Minibinder design against the Leuconostoc antirestriction protein ArdA

The site on ArdA posed a problem of mixed chemistry. Nonpolar side chains, which favor burial, lay among polar and charged ones that need partners once water is displaced. No binder was made or assayed, and every structure and outcome here was computed.

Target sequence: MIKFSEIKIFVGAVNVPSLGQWFTLPVSPNRVTQVLTEKGAIGSGTGNEEIIISDYEAPFKIDPYESIVKLNNMVESAKRAVENGVDEQTLADLYSHG

Starting binder, 87 residues: SDEEFEKYRKKFENYGDVDEEGLDEFLQAAEDLIDFFREKAEEGEISPEDIVDLIDLFNDAMKKIEDDPEAQKKLLSAFNELLEELA

Here is the predicted structure of the unmutated complex.
């Protein structure tokens, strides 16, 4: 089982989803934008300003257009709950059914 | 997310420092909130956002009673039971 502390997403440009990078959650949306801009995947002159989550390693399904802010919050809350004694597999199962 | 949830959330958030007398009331409010989620789940009205809200409230409650391990143990036991029912 992939733990909430080990969740990673691959974020790329919508027009070229493979042109991107893996990020371990939580990750600042500004950092994601900065990295993809530096790679030439998005930004001025590329014709592409939208990002997509084209792959992930997580104990639940992640929508390709899911909010990174929302994912960060979910991951941080889940990690805290596990630290507080919540069963990690049970929690992962709950997120999977949503 | 709905009016009834927000009433329980406000009741829960309005607790300040938890002393011995306030602890029983705090745990009762937490139990009432757990019962609300159980009823909502039985009606098939639980959303992914509700799960996240529930987790956040649990974490906040555990923080408020961080100095009382026995209270934390009671809350965790009730919460784990709810989560297993929802899973």
């Amino acid at each position: 089982m992939i733990k909430f502390s080990e969740i990673k997403i691959f974020v790329g440009a919508v027009n070229v989803p493979s042109l991107g990078q893996w990020f371990t959650l939580p990750v600042s949306p500004n950092r994601v934008t900065q990295v993809l801009t530096e790679k030439g995947a998005i930004g001025s002159g590329t014709g592409n300003e939208e990002i997509i989550i084209s792959d992930y390693e997580a104990p639940f399904k992640i929508d390709p257009y899911e909010s990174i802010v929302k994912l960060n919050n979910m991951v941080e809350s889940a990690k805290r709950a596990v630290e507080n004694g919540v069963d990690e597999q049970t929690l992962a199962d709950l997120y999977s059914h949503g | 997310s709905d009016e009834e949830f927000e009433k329980y959330r406000k009741k829960f958030e309005n607790y300040g420092d938890v002393d011995e007398e306030g602890l029983d009331e705090f745990l009762q409010a937490a139990e009432d909130l757990i019962d609300f989620f159980r009823e909502k789940a039985e009606e098939g009205e639980i959303s992914p956002e509700d799960i996240v809200d529930l987790i956040d409230l649990f974490n906040d409650a555990m923080k408020k009673i961080e100095d009382d391990p026995e209270a934390q143990k009671k809350l965790l036991s009730a919460f784990n039971e709810l989560l297993e029912e929802l899973a």

The binder met this mostly helical surface with its third and fourth helices. Each trial changed the parent sequence, meaning the best design up to that point.

Trial 1. Leu76Tyr with Glu84Phe was predicted to destabilize the complex. On helix 4, tyrosine kept leucine's packing against target Gly85 and Val86 and added a hydrogen bond to the Gly85 backbone, while position 84 still only grazed target Thr90. Binder Ile51 and Phe58 each lost a packing partner, which may have outweighed the gains.

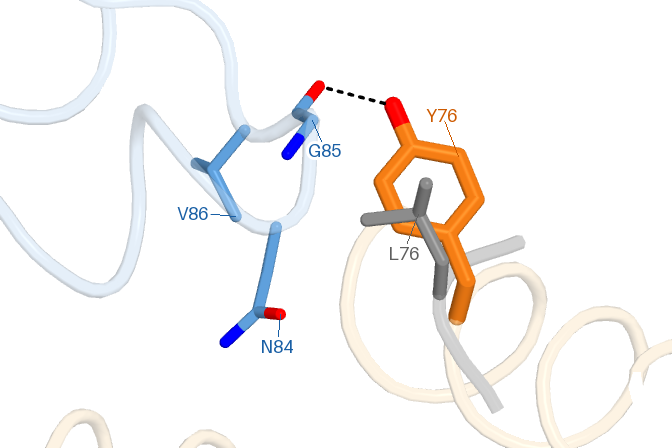
Leu76Tyr beside target Asn84, Gly85 and Val86, with the old side chain gray, the new one orange and target residues blue. Here and below, any dashes link polar atoms that lie close in one sampled model; the text follows the consensus of the predictions, so the two can differ.

Trial 2. The Asp56Thr and Leu83Arg variant bound less favorably than the parent sequence in the model. Threonine preserved helix 3's hydrogen bond to target Ser77. Arginine left target Val86 for Thr90 and a salt bridge with Asp93. An exposed ion pair may repay lost nonpolar contact poorly, though either change could have been responsible.

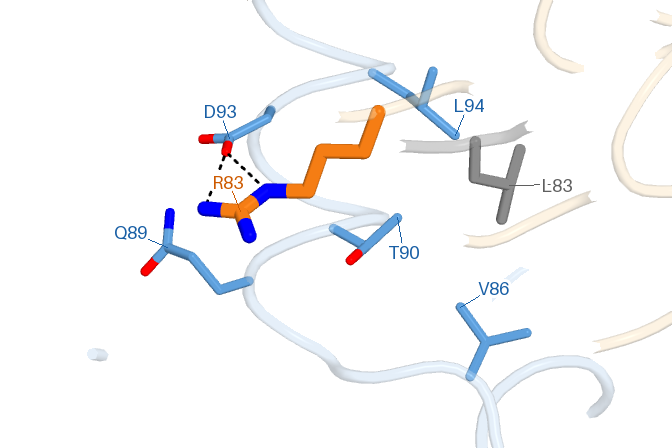
Leu83Arg with target Val86, Thr90, Asp93 and Leu94.

Trial 3. After Glu49Ala and Leu76Arg, the modelled interface was about as stable as before. Alanine gave up the salt bridge to target Lys70. Arginine lost target Val86 but stayed against Gly85 and hydrogen-bonded to the Asn84 backbone. Either the lost contacts mattered little or new ones offset them.

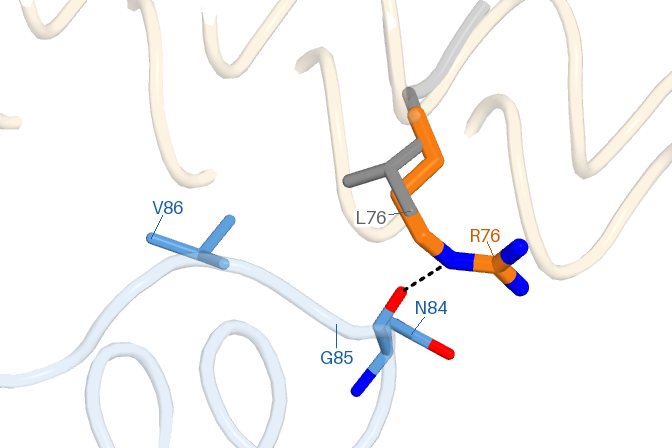
Leu76Arg near target Asn84, Gly85 and Val86.

Trial 4. Glu70Asp and Glu84Arg spared predicted affinity. Binder position 70, on helix 4, had no lasting target contact in either form. Position 84 only brushed target Thr90, so its reversed charge apparently had little to act on.

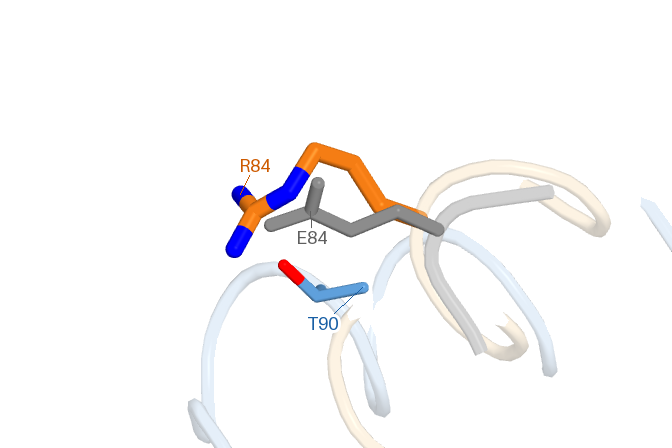
Glu84Arg beside target Thr90.

Trial 5. Lys7Gln with Asp35Asn left the computed stability essentially unchanged. Both removed charges, on helices 1 and 2 respectively, at positions that never steadily engaged the target.

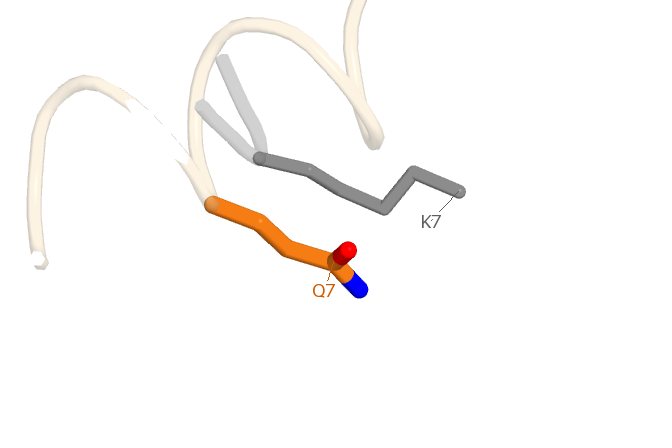
Lys7Gln, with no target residue near enough to draw.

Trial 6. The Asp56Asn and Asn59His variant was predicted to bind far less favorably. Asn56 hydrogen-bonded to target Arg80 as well as Ser77. His59 kept Arg80 packing and the bond to target Asn84, but lost Asn59's bonds to the Ser77 and Ala81 backbone and its packing on Ala81. Binder Phe58, Met62 and Leu83 also shed contacts, suggesting that the rigid ring fitted poorly, although its effect was not isolated.

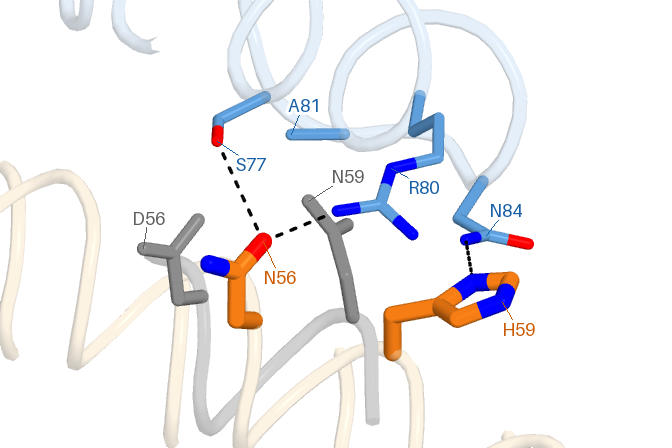
Asn59His and Asp56Asn facing target Ser77, Arg80, Ala81 and Asn84.

Trial 7. With Asp53Gly and Glu84Arg, the interface was computed to be roughly as stable as before. Position 53 had no steady target partner, and Arg84 again skimmed target Thr90. Glycine can weaken a helix, but no cost was evident in helix 3.

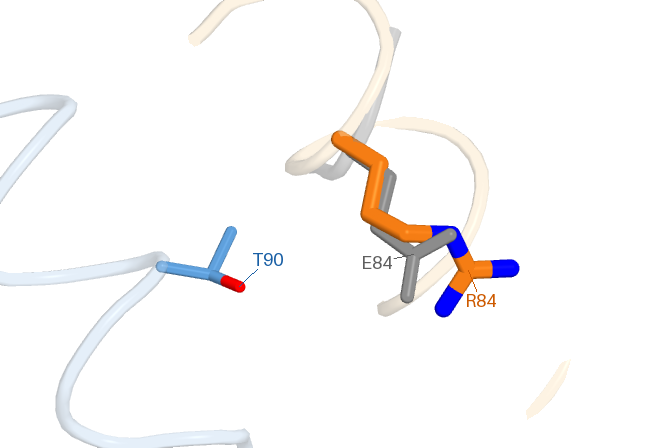
Glu84Arg next to target Thr90.

Trial 8. Met62Glu and Glu84Gln had little effect on expected affinity. On helix 3, glutamate packed against target Asn84 as methionine had, suggesting that this polar neighbor did not need a hydrophobic partner. Binder Gln84 remained marginal to the interface.

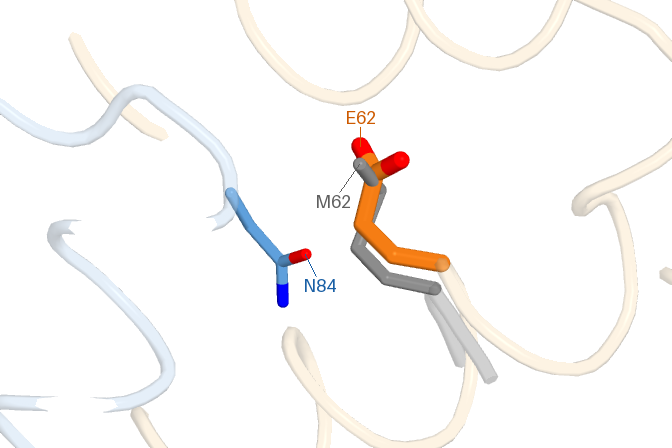
Met62Glu against target Asn84.

Trial 9. Asp56Ser with Leu83Val made no clear difference to the predicted complex. Serine's hydroxyl maintained the bond to target Ser77, so that contact needed no charge. The shorter valine packed on target Thr90 in place of Val86.

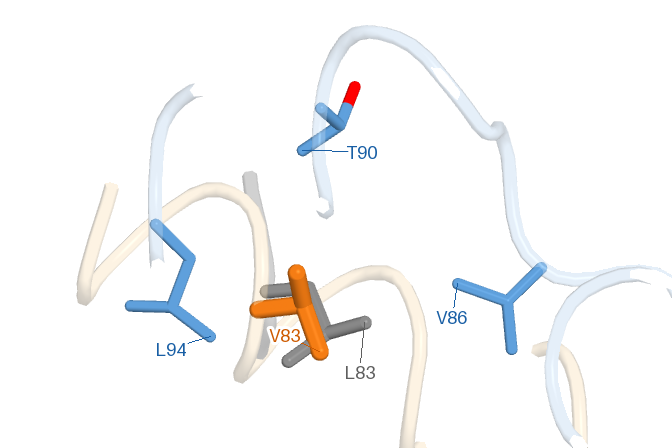
Leu83Val among target Val86, Thr90 and Leu94.

Trial 10. The Lys40Met and Pro48Met variant bound more favorably in the model and became the parent sequence. Position 40, on helix 2, stayed clear of the target. Pro48, on helix 3, had touched only target Gly98, whereas methionine also reached Lys70, Met74 and Tyr95. Covering that largely nonpolar surface with a long, flexible side chain was the likelier source of the gain. Binder Asp60 also formed a salt bridge with target Arg80.

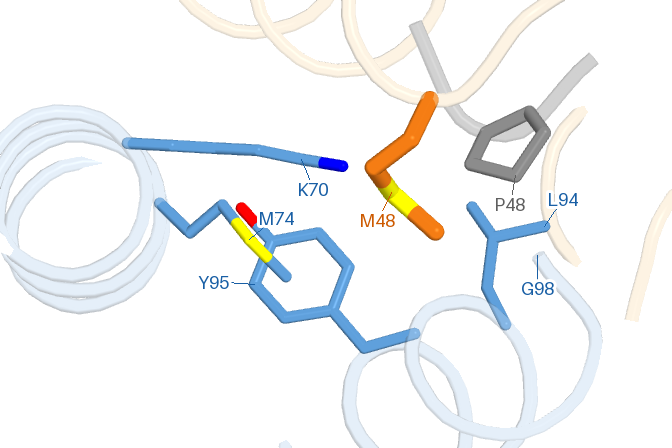
Pro48Met with target Lys70, Met74, Tyr95 and Gly98.

Trial 11. After Asn59Gln and Phe79Trp, the interface was predicted to be much less stable. Glutamine, one carbon longer, kept its packing and the bond to target Asn84 but missed the Ser77 and Ala81 backbone. On helix 4, tryptophan packed on target Val86 as phenylalanine had, adding bulk without a new partner. Either misplaced polar groups or crowding could have contributed.

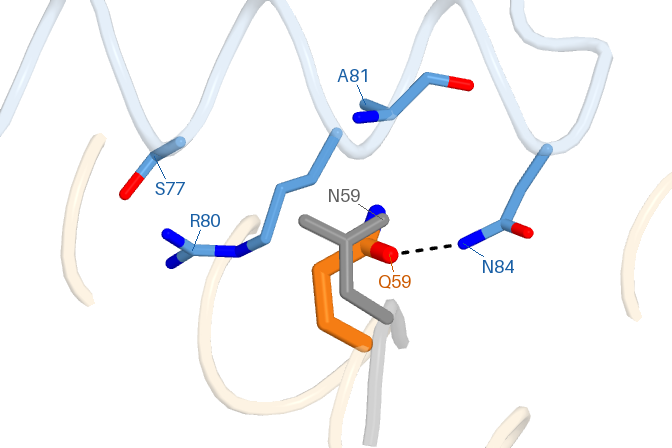
Asn59Gln facing target Ser77, Arg80, Ala81 and Asn84.

Trial 12. Val52Lys and Ala87Gly severely compromised predicted affinity. Val52, on helix 3, had packed on target Asn73 and Met74; lysine retained only Asn73, probably because a charge suited the nonpolar patch poorly. At the binder's C-terminus, glycine lacked the methyl group that had rested on target Leu94, a second loss of hydrophobic contact.

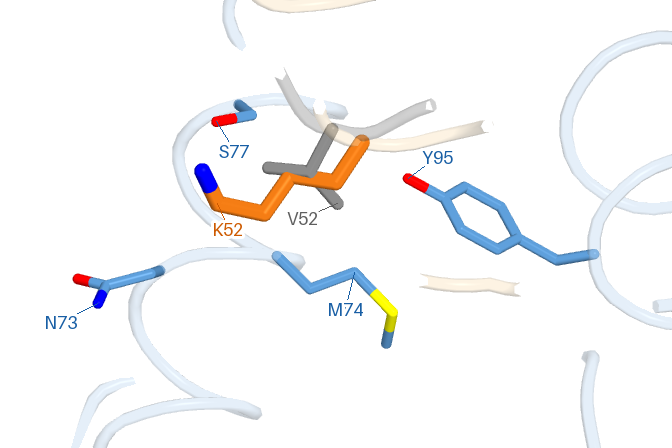
Val52Lys near target Asn73, Met74, Ser77 and Tyr95.

Trial 13. Asn59Met with Met62Gln left the modelled complex about as stable. Methionine gave up asparagine's side-chain hydrogen bonds but packed on target Arg80, Ala81 and Asn84, with its backbone bonding to Arg80. Gln62 lost touch with the target. Asparagine's bonds were therefore not indispensable, and flexible nonpolar packing may have replaced them in a way that histidine and glutamine could not.

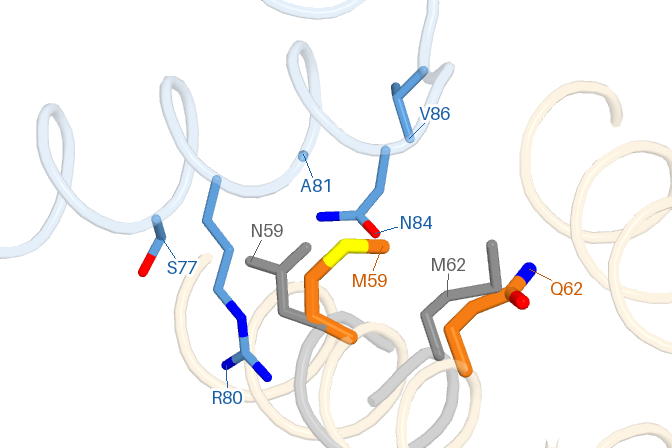
Asn59Met and Met62Gln by target Arg80, Ala81 and Asn84.

Trial 14. The Leu83Ile and Ala87Arg variant was computed to bind about as well as the parent sequence. Position 83 moved from target Leu91 to Thr90 and Leu94. Arginine traded alanine's Leu94 contact for packing on target Thr90, a salt bridge with Asp93 and a backbone hydrogen bond to His97. The cost of stripping water from these polar groups may have cancelled their benefit.

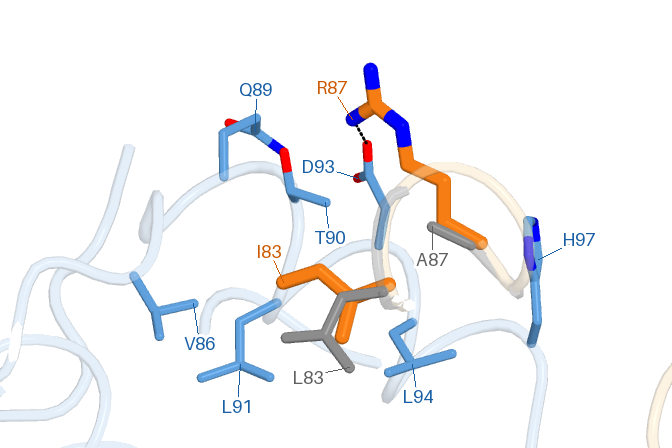
Ala87Arg and Leu83Ile near target Thr90, Leu91, Asp93, Leu94 and His97.

Trial 15. Following Phe79Leu and Glu84Ser, predicted interface stability was much as before. Leucine scarcely reached target Val86, where phenylalanine had packed, and serine only grazed target Thr90. The ring seemed dispensable, perhaps helped by binder Asn80 gaining a hydrogen bond to the target Asp87 backbone.

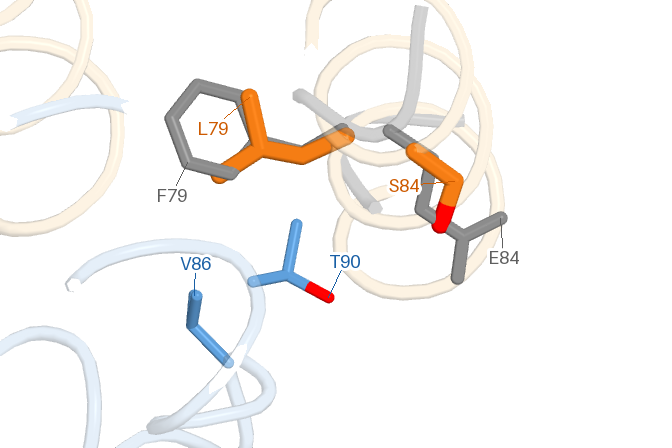
Phe79Leu and Glu84Ser with target Val86 and Thr90.

Trial 16. Asp17Val and Ile55Phe boosted predicted affinity, and both were carried into the parent sequence. Position 17 lay in a loop with no stable target contact. In the middle of helix 3, Ile55 had packed on target Ser77 and Tyr95; phenylalanine instead met Ala81, Val86 and Leu91, while binder Ile51 and Val52 took up Tyr95. The ring plausibly filled this hydrophobic patch better, though it was never tried alone.

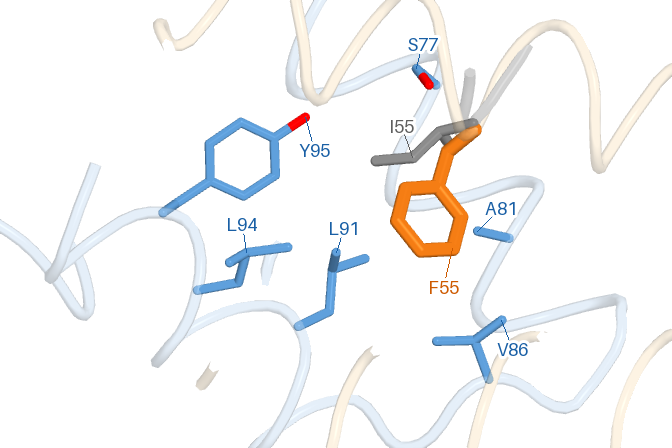
Ile55Phe among target Ser77, Ala81, Val86, Leu91 and Tyr95.

Trial 17. Asp56Asn with Ala87Pro was predicted to destabilize the complex greatly. Asn56 kept the bond to target Ser77, but proline lost all of alanine's packing, by then on target Thr90, Asp93 and Leu94. Binder Leu83 also lost target Leu91. Proline's constrained backbone may have disturbed the end of helix 4, although Asp56Asn, also present in trial 6, could not be cleared.

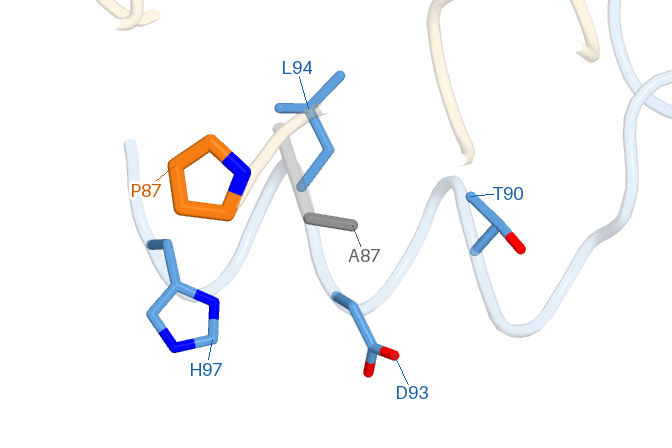
Ala87Pro near target Thr90, Asp93, Leu94 and His97.

The best design came from trial 16 and carried Asp17Val, Lys40Met, Pro48Met and Ile55Phe. It was predicted to bind far better than the starting binder, with a confidently modelled interface.

Final sequence: SDEEFEKYRKKFENYGVVDEEGLDEFLQAAEDLIDFFREMAEEGEISMEDIVDLFDLFNDAMKKIEDDPEAQKKLLSAFNELLEELA

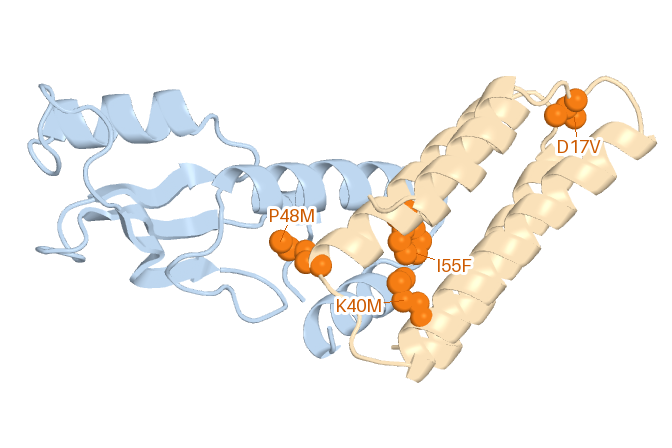
The final complex, with the target pale blue, the binder pale orange and changed side chains as orange spheres.

Overall, the predictions favored nonpolar packing from helix 3: a long side chain at binder position 48 against target Met74 and Tyr95, aliphatic ones at 51 and 52, and an aromatic ring at 55 against target Ala81, Val86 and Leu91, alongside binder Phe58. Binder position 56 suited aspartate or serine bonding to target Ser77, and position 59 suited asparagine or methionine beside target Arg80, Ala81 and Asn84. On the helix 4 side, they favored an aliphatic residue at 83 and a terminal residue that stayed in contact, alanine or arginine. Binder positions 62 and 84 were permissive, and new salt bridges to target Asp93 brought no net predicted gain.

The binder changes to avoid were lysine at 52, asparagine at 56, histidine or glutamine at 59, tryptophan at 79, and glycine or proline at 87. Each appeared only in pairs with large predicted losses, so its individual share remained uncertain.